Substitutions in a minibinder against a wheat DUF6598 protein

The target was a DUF6598 domain-containing protein from Triticum aestivum.

Target sequence: MPTRYFRDIDVFFVPMYRAIQASLCVNLDLTSGSGCSYAYGEITAHHEFYGDFNVLLFQCGEDDMAEVVDGRLPLLRTWAAVPIYLEPLLIIKLNLSVFTNSDHVNDGHAISFQGDLTFYHDQYEKTICNADHGTVEVQIGYR

Starting binder sequence: VATATARVEDDDDVMLEMILRPPGDDEPREFPDFRVRYRDDRLELTFDDGRVYSGPVRSDNRATLRQ

A model of the two together, with the target as the first chain:
Amino acid sequence: MPTRYFRDIDVFFVPMYRAIQASLCVNLDLTSGSGCSYAYGEITAHHEFYGDFNVLLFQCGEDDMAEVVDGRLPLLRTWAAVPIYLEPLLIIKLNLSVFTNSDHVNDGHAISFQGDLTFYHDQYEKTICNADHGTVEVQIGYR
Amino acid sequence: VATATARVEDDDDVMLEMILRPPGDDEPREFPDFRVRYRDDRLELTFDDGRVYSGPVRSDNRATLRQ
Repeated sequence: MPTRYFRDIDVFFVPMYRAIQASLCVNLDLTSGSGCSYAYGEITAHHEFYGDFNVLLFQCGEDDMAEVVDGRLPLLRTWAAVPIYLEPLLIIKLNLSVFTNSDHVNDGHAISFQGDLTFYHDQYEKTICNADHGTVEVQIGYR
Repeated sequence: VATATARVEDDDDVMLEMILRPPGDDEPREFPDFRVRYRDDRLELTFDDGRVYSGPVRSDNRATLRQ
């Protein structure tokens, strides 16, 4: 929590004109079954107007993996601003490693999901697959 | 360090995507909810407890906001 004693706050920002709120949800569907898994890595949202800035949606290290219950990834943020007049609307960049809740953790095999998902108008859902091991689905709702 | 998206108060057509960096804080964190006013090259954040941080916006869309 930020303290009440901050003297100043440095801000970088991107004004988004004629923008709407895009809600975001990330789901895992693993072949070995659902229930409980653990994930680490990073997911960001990007738009051309962001320049070098990316919206951080998920970030966990190997030492503090996020628990994934019923396939729903716990995001730091579940929305981003998108301008309605410019495509692509949003690019979701994923770099995830996922372990199932199993006694074989010492096996060292994380399921990797890496790639960019580019959303255009009338697109609400995209996936990244890892062979037979599973998929990551990103859903976008517009408000 | 925190990221936030806010609709500009009294300007329904403008949203800001922001990185907020308190002094000496590079760790990702939650930030208290706030309202945003952005006009006349000034940025102002108003927190729910009534604290207001404001400052002029530089040409590179950066500002140092002070209470």

All structures and outcomes here were computed, with each predicted complex judged at its binding interface, and none was measured.

The first candidate, p.Asp13Phe + p.Ile19Pro + p.Arg62Ile, was predicted to bind worse than the starting binder, our initial reference. In that reference, the binder's Asp13 and Ile19 formed backbone hydrogen bonds with target Arg18 and Phe12, and its Arg62 lay against target Phe12. The candidate could not be placed reliably on the target. Proline lacks the amide hydrogen used in strand pairing, which made position 19 a suspect, though the substitutions were not tested separately.

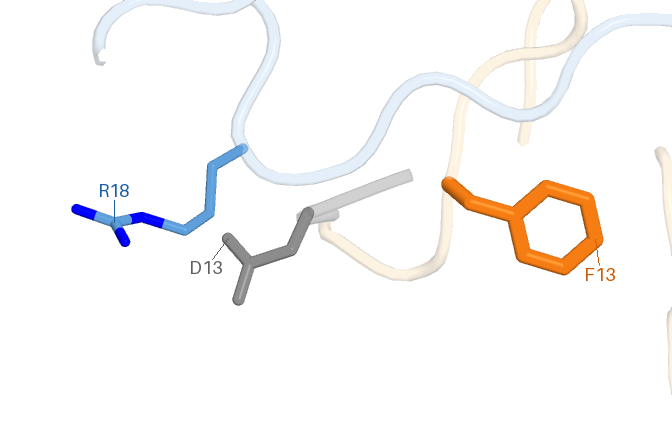
Binder p.Asp13Phe near target Arg18, overlaid on the reference pose, with the old side chain gray, the new one orange and target residues blue. Each close-up shows one of several predicted models, with close polar atoms joined by dashes; the text follows the consensus of the predictions, so the two can differ.

Next came p.Val57Phe + p.Asn61Leu + p.Ala63Ile, predicted to bind far worse. The binder's Val57 and Asn61 had touched target Phe13, while Asn61 and Ala63, in the last strand, paired through their backbones with target Phe13 and Val11. Again no trustworthy pose emerged. The added bulk may have crowded this closely fitted edge.

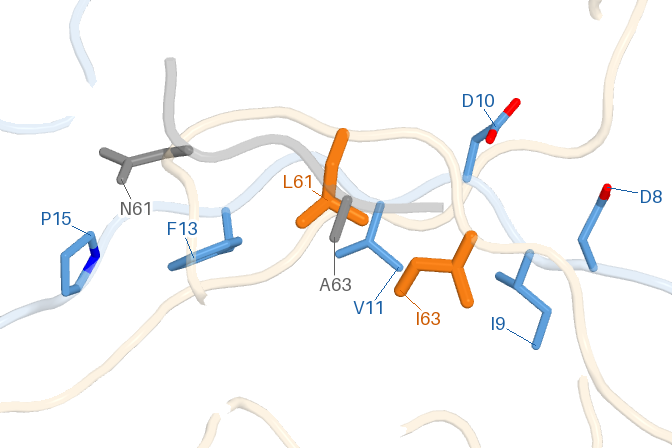
Binder p.Asn61Leu and p.Ala63Ile, overlaid on the reference pose, with target Asp8 to Val11, Phe13 and Pro15.

With p.Asp41Gly, predicted binding was about the same. Neither aspartate nor glycine made a consistent target contact from this binder loop, so the interface had little to gain or lose. The starting binder remained the reference.

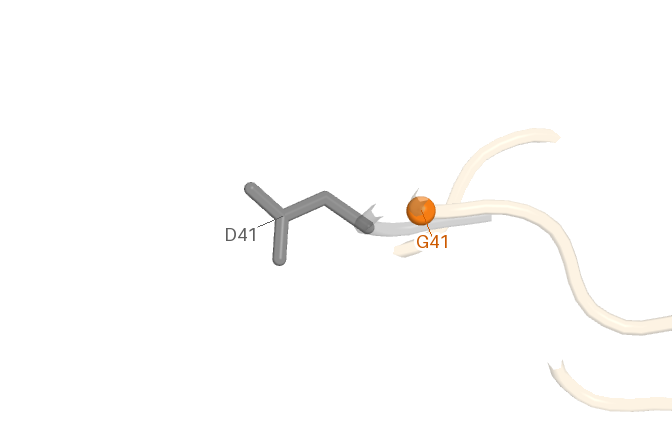
Binder p.Asp41Gly, with no target residue near enough to be drawn.

The candidate p.Glu17Met + p.Pro22Lys + p.Leu43Met was predicted to bind better, and it became the reference. Glu17, in the binder's second strand, had formed a salt bridge with target Arg77 while lying among target Tyr50, Phe53, Val55 and Ala81. Met17 gave up that bridge, kept the backbone bond to target Val14, and rested against target Met16, Tyr50 and Phe53. Burying a charge is costly, so a flexible nonpolar side chain plausibly suited these surroundings better.

The other changes reduced contact. Binder Lys22 only grazed target Asp8, where proline had touched target Phe6, and binder Met43 retained target Phe13 but lost Val11. The gain could be assigned only to the combination.

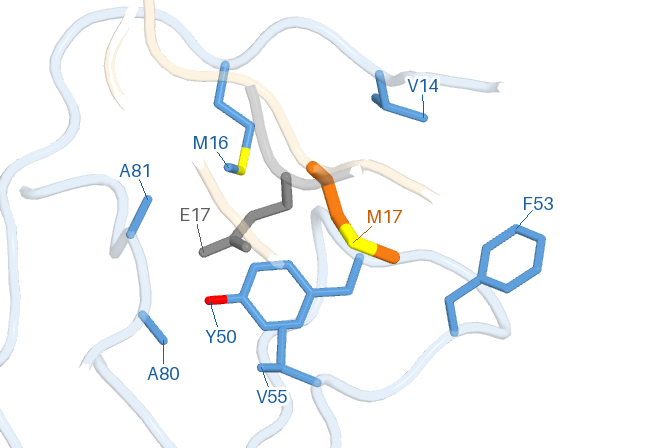
Binder p.Glu17Met among target Val14, Met16, Tyr50, Phe53, Val55, Ala80 and Ala81.

The substitution p.Leu16Ile was predicted to bind worse. Both isomers touched target Phe13 and Pro15 from the binder's second strand, so the local contacts did not explain the result. Elsewhere, some packing was gained, but binder Thr5 and Arg7 lost hydrogen bonds to target Ala81 and Gln21. Branching closer to the backbone may have shifted the fit.

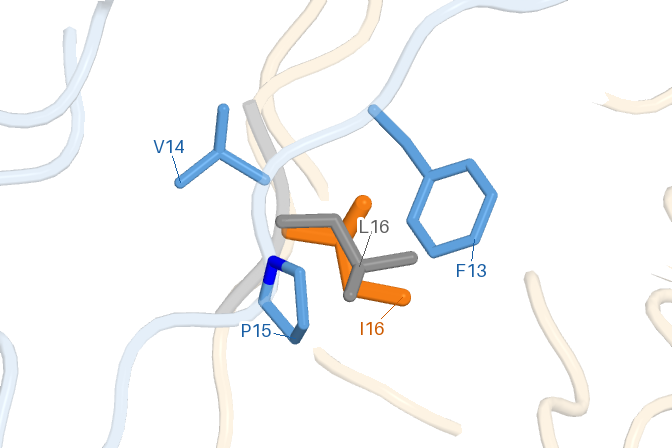
Binder p.Leu16Ile beside target Phe13, Val14 and Pro15.

For p.Thr3Leu + p.Met17Pro + p.Met18Leu, the prediction was far worse binding. Binder position 3 exchanged contacts with target Asn54 and Val55 for one with Phe53 and a backbone hydrogen bond to Arg77. Binder Pro17 kept methionine's partners, and Leu18 sat more closely against target Val11 and Phe13. These contacts offered no clear explanation, although a proline could have strained the pairing strand.

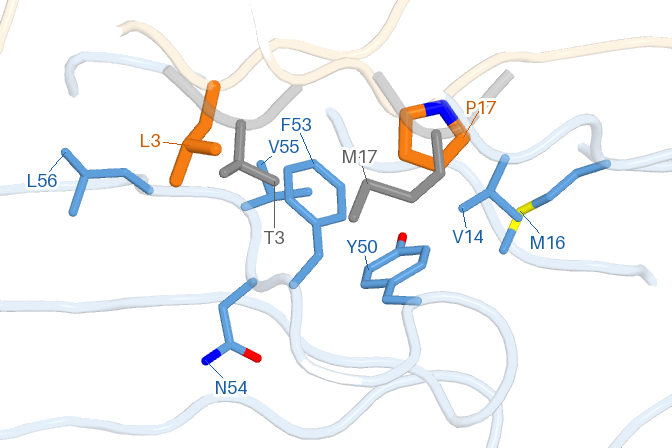
Binder p.Met17Pro and p.Thr3Leu with target Val14, Met16, Tyr50 and Phe53 to Leu56.

On its own, p.Thr3Leu was predicted to bind far better and was carried forward as the reference. In the binder's first strand, threonine had reached target Asn54 and Val55. Leucine kept both and added Tyr50 and Phe53, while binder Val1 also met target Phe53 and binder Met17 reached target Phe49. A longer nonpolar side chain apparently covered this aromatic patch more fully. The result also implicated Pro17, Leu18 or both in the previous candidate's decline.

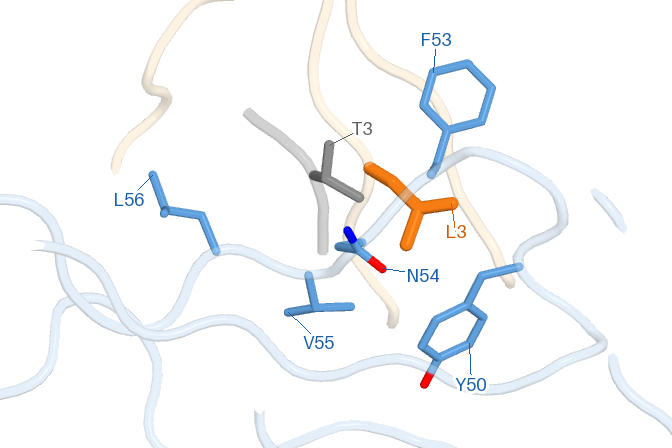
Binder p.Thr3Leu against target Tyr50 and Phe53 to Leu56.

The candidate p.Asn61Gly was predicted to bind about as well as the reference and was not adopted. Glycine lost asparagine's packing against target Phe13 but preserved the backbone hydrogen bond to it. A salt bridge also appeared between binder Arg21 and target Asp10. At position 61, the main chain seemed to matter more than the side chain.

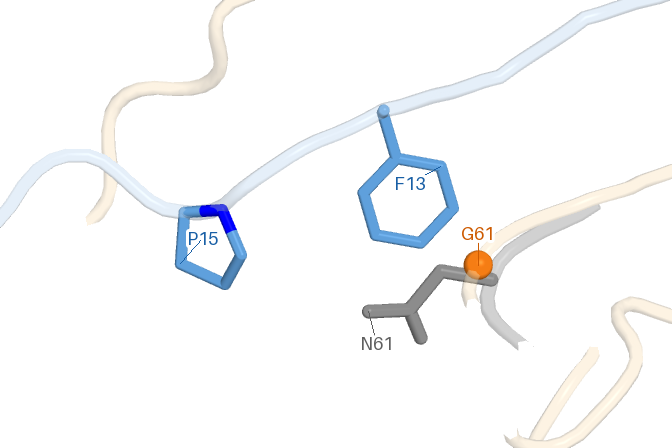
Binder p.Asn61Gly near target Phe13 and Pro15.

Far worse binding was predicted for p.Arg7Tyr. From the binder's first strand, arginine had hydrogen-bonded to target Gln21, whereas tyrosine merely brushed target Ala19. Binder Thr5 picked up a bond to Gln21, but binder Leu3 moved from target Tyr50 and Asn54 toward Arg77 and Trp79. The long, flexible arginine may have helped hold this strand where its leucine fitted best.

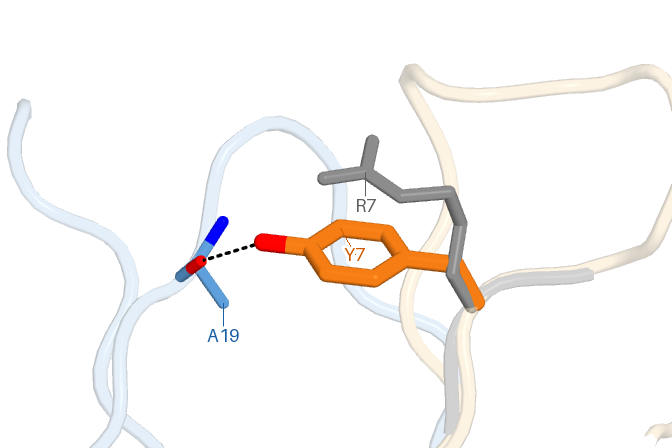
Binder p.Arg7Tyr near target Ala19, with the old binder overlaid on the new pose.

Then p.Leu45Ala + p.Phe47Tyr + p.Thr64Val was predicted to bind far worse. In the binder's fourth strand, Ala45 lost leucine's faint contact with target Val11, and Tyr47 scarcely reached target Ile9, against which phenylalanine had rested. Binder Val64 still touched target Asp8, but lacked the hydroxyl for threonine's hydrogen bond to target Asp10. Any of these losses could have contributed.

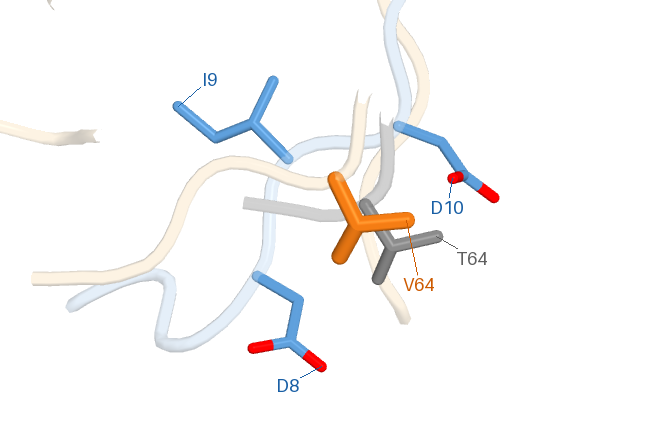
Binder p.Thr64Val beside target Asp8, Ile9 and Asp10.

The single substitution p.Leu65Asp was predicted to bind far worse. Leucine, in the binder's last strand, had paired through its backbone with target Ile9 and laid its side chain against target Val11. With aspartate, the binder had no dependable placement. A short, charged side chain probably could not be accommodated in this nonpolar site.

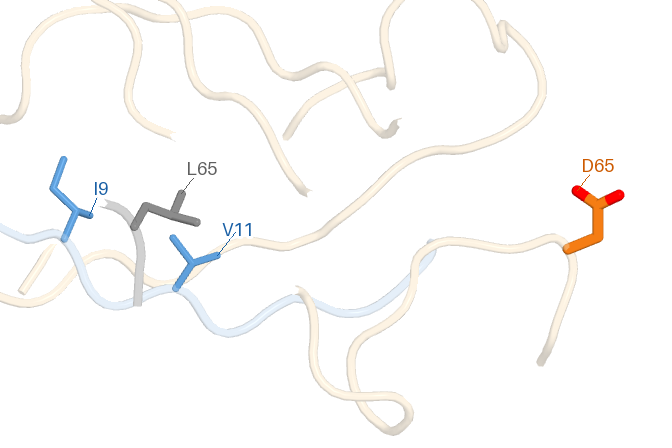
Binder p.Leu65Asp, overlaid on the reference pose, with target Ile9 and Val11.

The combination p.Glu30Thr + p.Arg51Phe + p.Leu65Met was predicted to bind better and became the reference. Binder Thr30 traded glutamate's contact with target Leu76 for one with Leu56 and a hydrogen bond to Gln59. Binder Phe51 settled against target Arg4, where arginine had only skimmed target Phe6, and binder Met65 preserved leucine's contacts.

Nearby, binder Arg29 and Phe31 gained contact with target Phe6. Replacing a positive charge with an aromatic ring may have suited the neighborhood of target Arg4, but the separate contributions remained unknown.

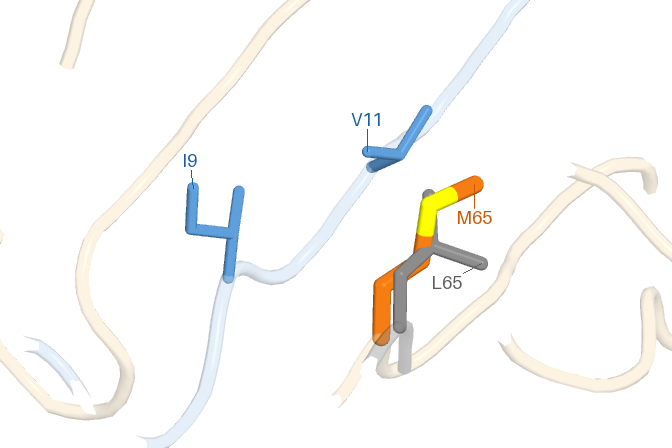
Binder p.Leu65Met with target Ile9 and Val11.

With p.Phe31Met + p.Pro32Ala + p.Phe51Met, the candidate was predicted to bind far worse. Binder positions 31 and 32 kept their backbone hydrogen bonds to target Arg77, but Met31 lost target Phe6 and Ile9, and Ala32 lost target Pro2. Binder Met51 no longer held contact with target Arg4. Together, the ring-shaped side chains seemed to have supplied packing that their replacements could not.

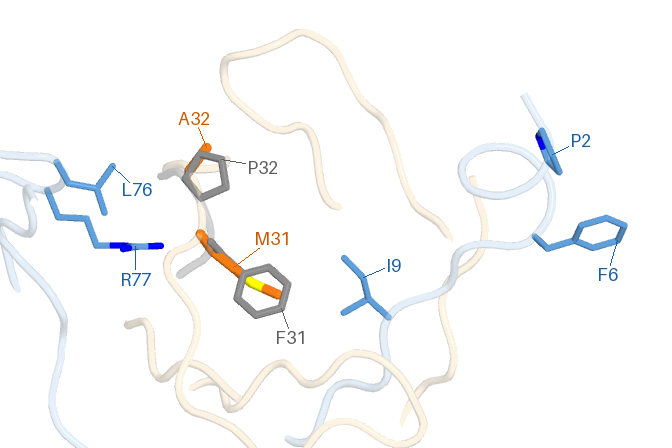
Binder p.Phe31Met and p.Pro32Ala with target Pro2, Phe6, Ile9, Leu76 and Arg77.

The prediction for p.Arg21Asp + p.Thr30Ala + p.Asp33Gly was far worse binding. In the reference, binder Arg21 and Asp33 formed salt bridges with target Asp10 and Arg77, and binder Thr30 bonded to target Gln59. The candidate yielded no credible pose. It removed the groups behind those interactions and would have set an acid beside target Asp10, so lost attraction and new repulsion were both plausible causes.

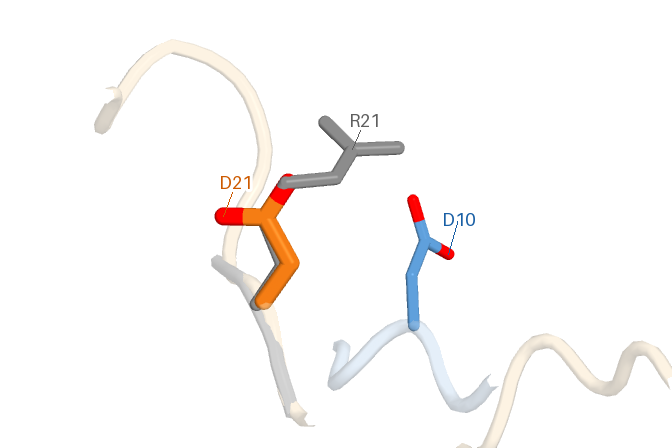
Binder p.Arg21Asp, overlaid on the reference pose, beside target Asp10.

The candidate p.Ile19Thr + p.Phe51Arg + p.Met65Leu was predicted to bind far worse. Binder Thr19 maintained the backbone bond to target Phe12 but lost isoleucine's contact with target Phe53. Restoring binder Arg51 removed the packing against target Arg4, while Leu65 made the same contacts as methionine. This pointed toward positions 19 and 51, without isolating either.

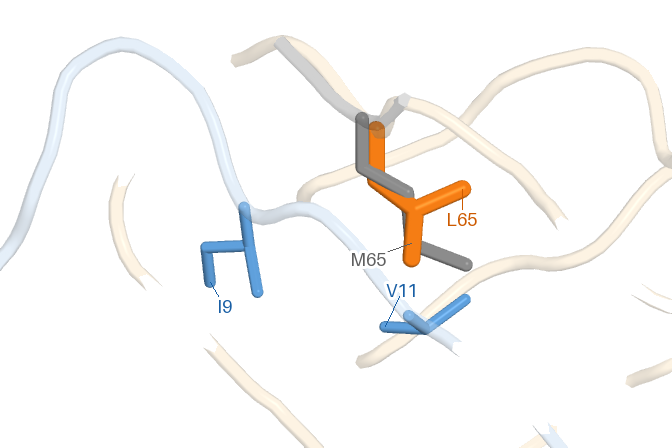
Binder p.Met65Leu with target Ile9 and Val11.

The substitution p.Met15Trp was predicted to bind worse. Methionine, in the binder's second strand, had fitted among target Ala19, Ile20, Gln21 and Ala81. Tryptophan added packing against target Met16 but lost Ile20, and binder Arg7 lost target Gln21 and Trp79. The large, rigid ring may have displaced that neighboring arginine.

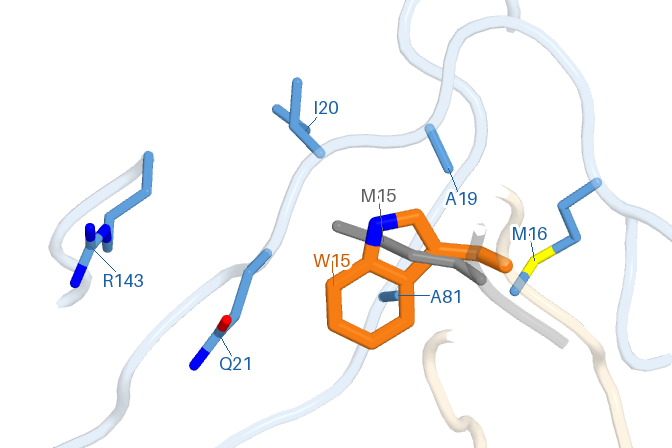
Binder p.Met15Trp among target Met16, Ala19, Ile20, Gln21, Ala81 and Arg143.

For p.Phe47Asp, the prediction was worse binding. Aspartate formed a salt bridge with target Arg4 but gave up phenylalanine's contact with target Ile9. Binder Phe34 now reached that isoleucine, while binder Thr30 lost target Leu56 and Gln59. The new charge pair apparently did not compensate for the disrupted packing.

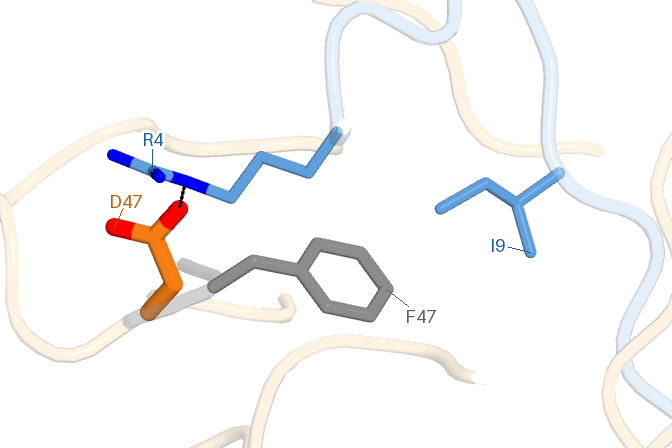
Binder p.Phe47Asp with target Arg4 and Ile9.

The best design overall therefore carried p.Thr3Leu + p.Glu17Met + p.Pro22Lys + p.Glu30Thr + p.Leu43Met + p.Arg51Phe + p.Leu65Met. It was predicted to bind far better than the starting binder, with a confidently modelled interface.

Final binder sequence: VALATARVEDDDDVMLMMILRKPGDDEPRTFPDFRVRYRDDRMELTFDDGFVYSGPVRSDNRATMRQ

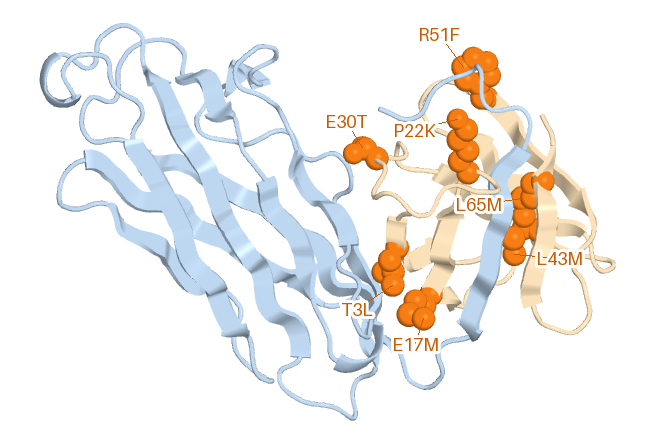
The whole final complex, with the target pale blue, the binder pale orange and side chains that differ from the start as orange spheres.

What did this target want from a binder? The predictions favored backbone pairing along target residues 7 to 16, supplied by the binder's second strand and its C-terminal stretch. They favored nonpolar side chains at binder positions 3, 17 and 19 against the target's aromatic patch of Phe49, Tyr50 and Phe53, with the clearest evidence for Leu3. Binder Met15 and Leu16 fared better than tryptophan and isoleucine, while phenylalanine at 47 and methionine or leucine at 65 suited target Ile9 and Val11.

Among the binder's polar residues, Arg7 had direct support through its reach to target Gln21. Evidence from combined substitutions also favored keeping binder Arg21 and Asp33 opposite complementary charges, Thr30 and Thr64 for hydrogen bonding, and Phe31, Pro32 and Phe51 against the target's N-terminal segment. Binder positions 41 and 61 tolerated glycine. The predictions argued against aspartate at the nonpolar sites 47 and 65 and, less directly, against proline in the second strand or added bulk around positions 57, 61 and 63.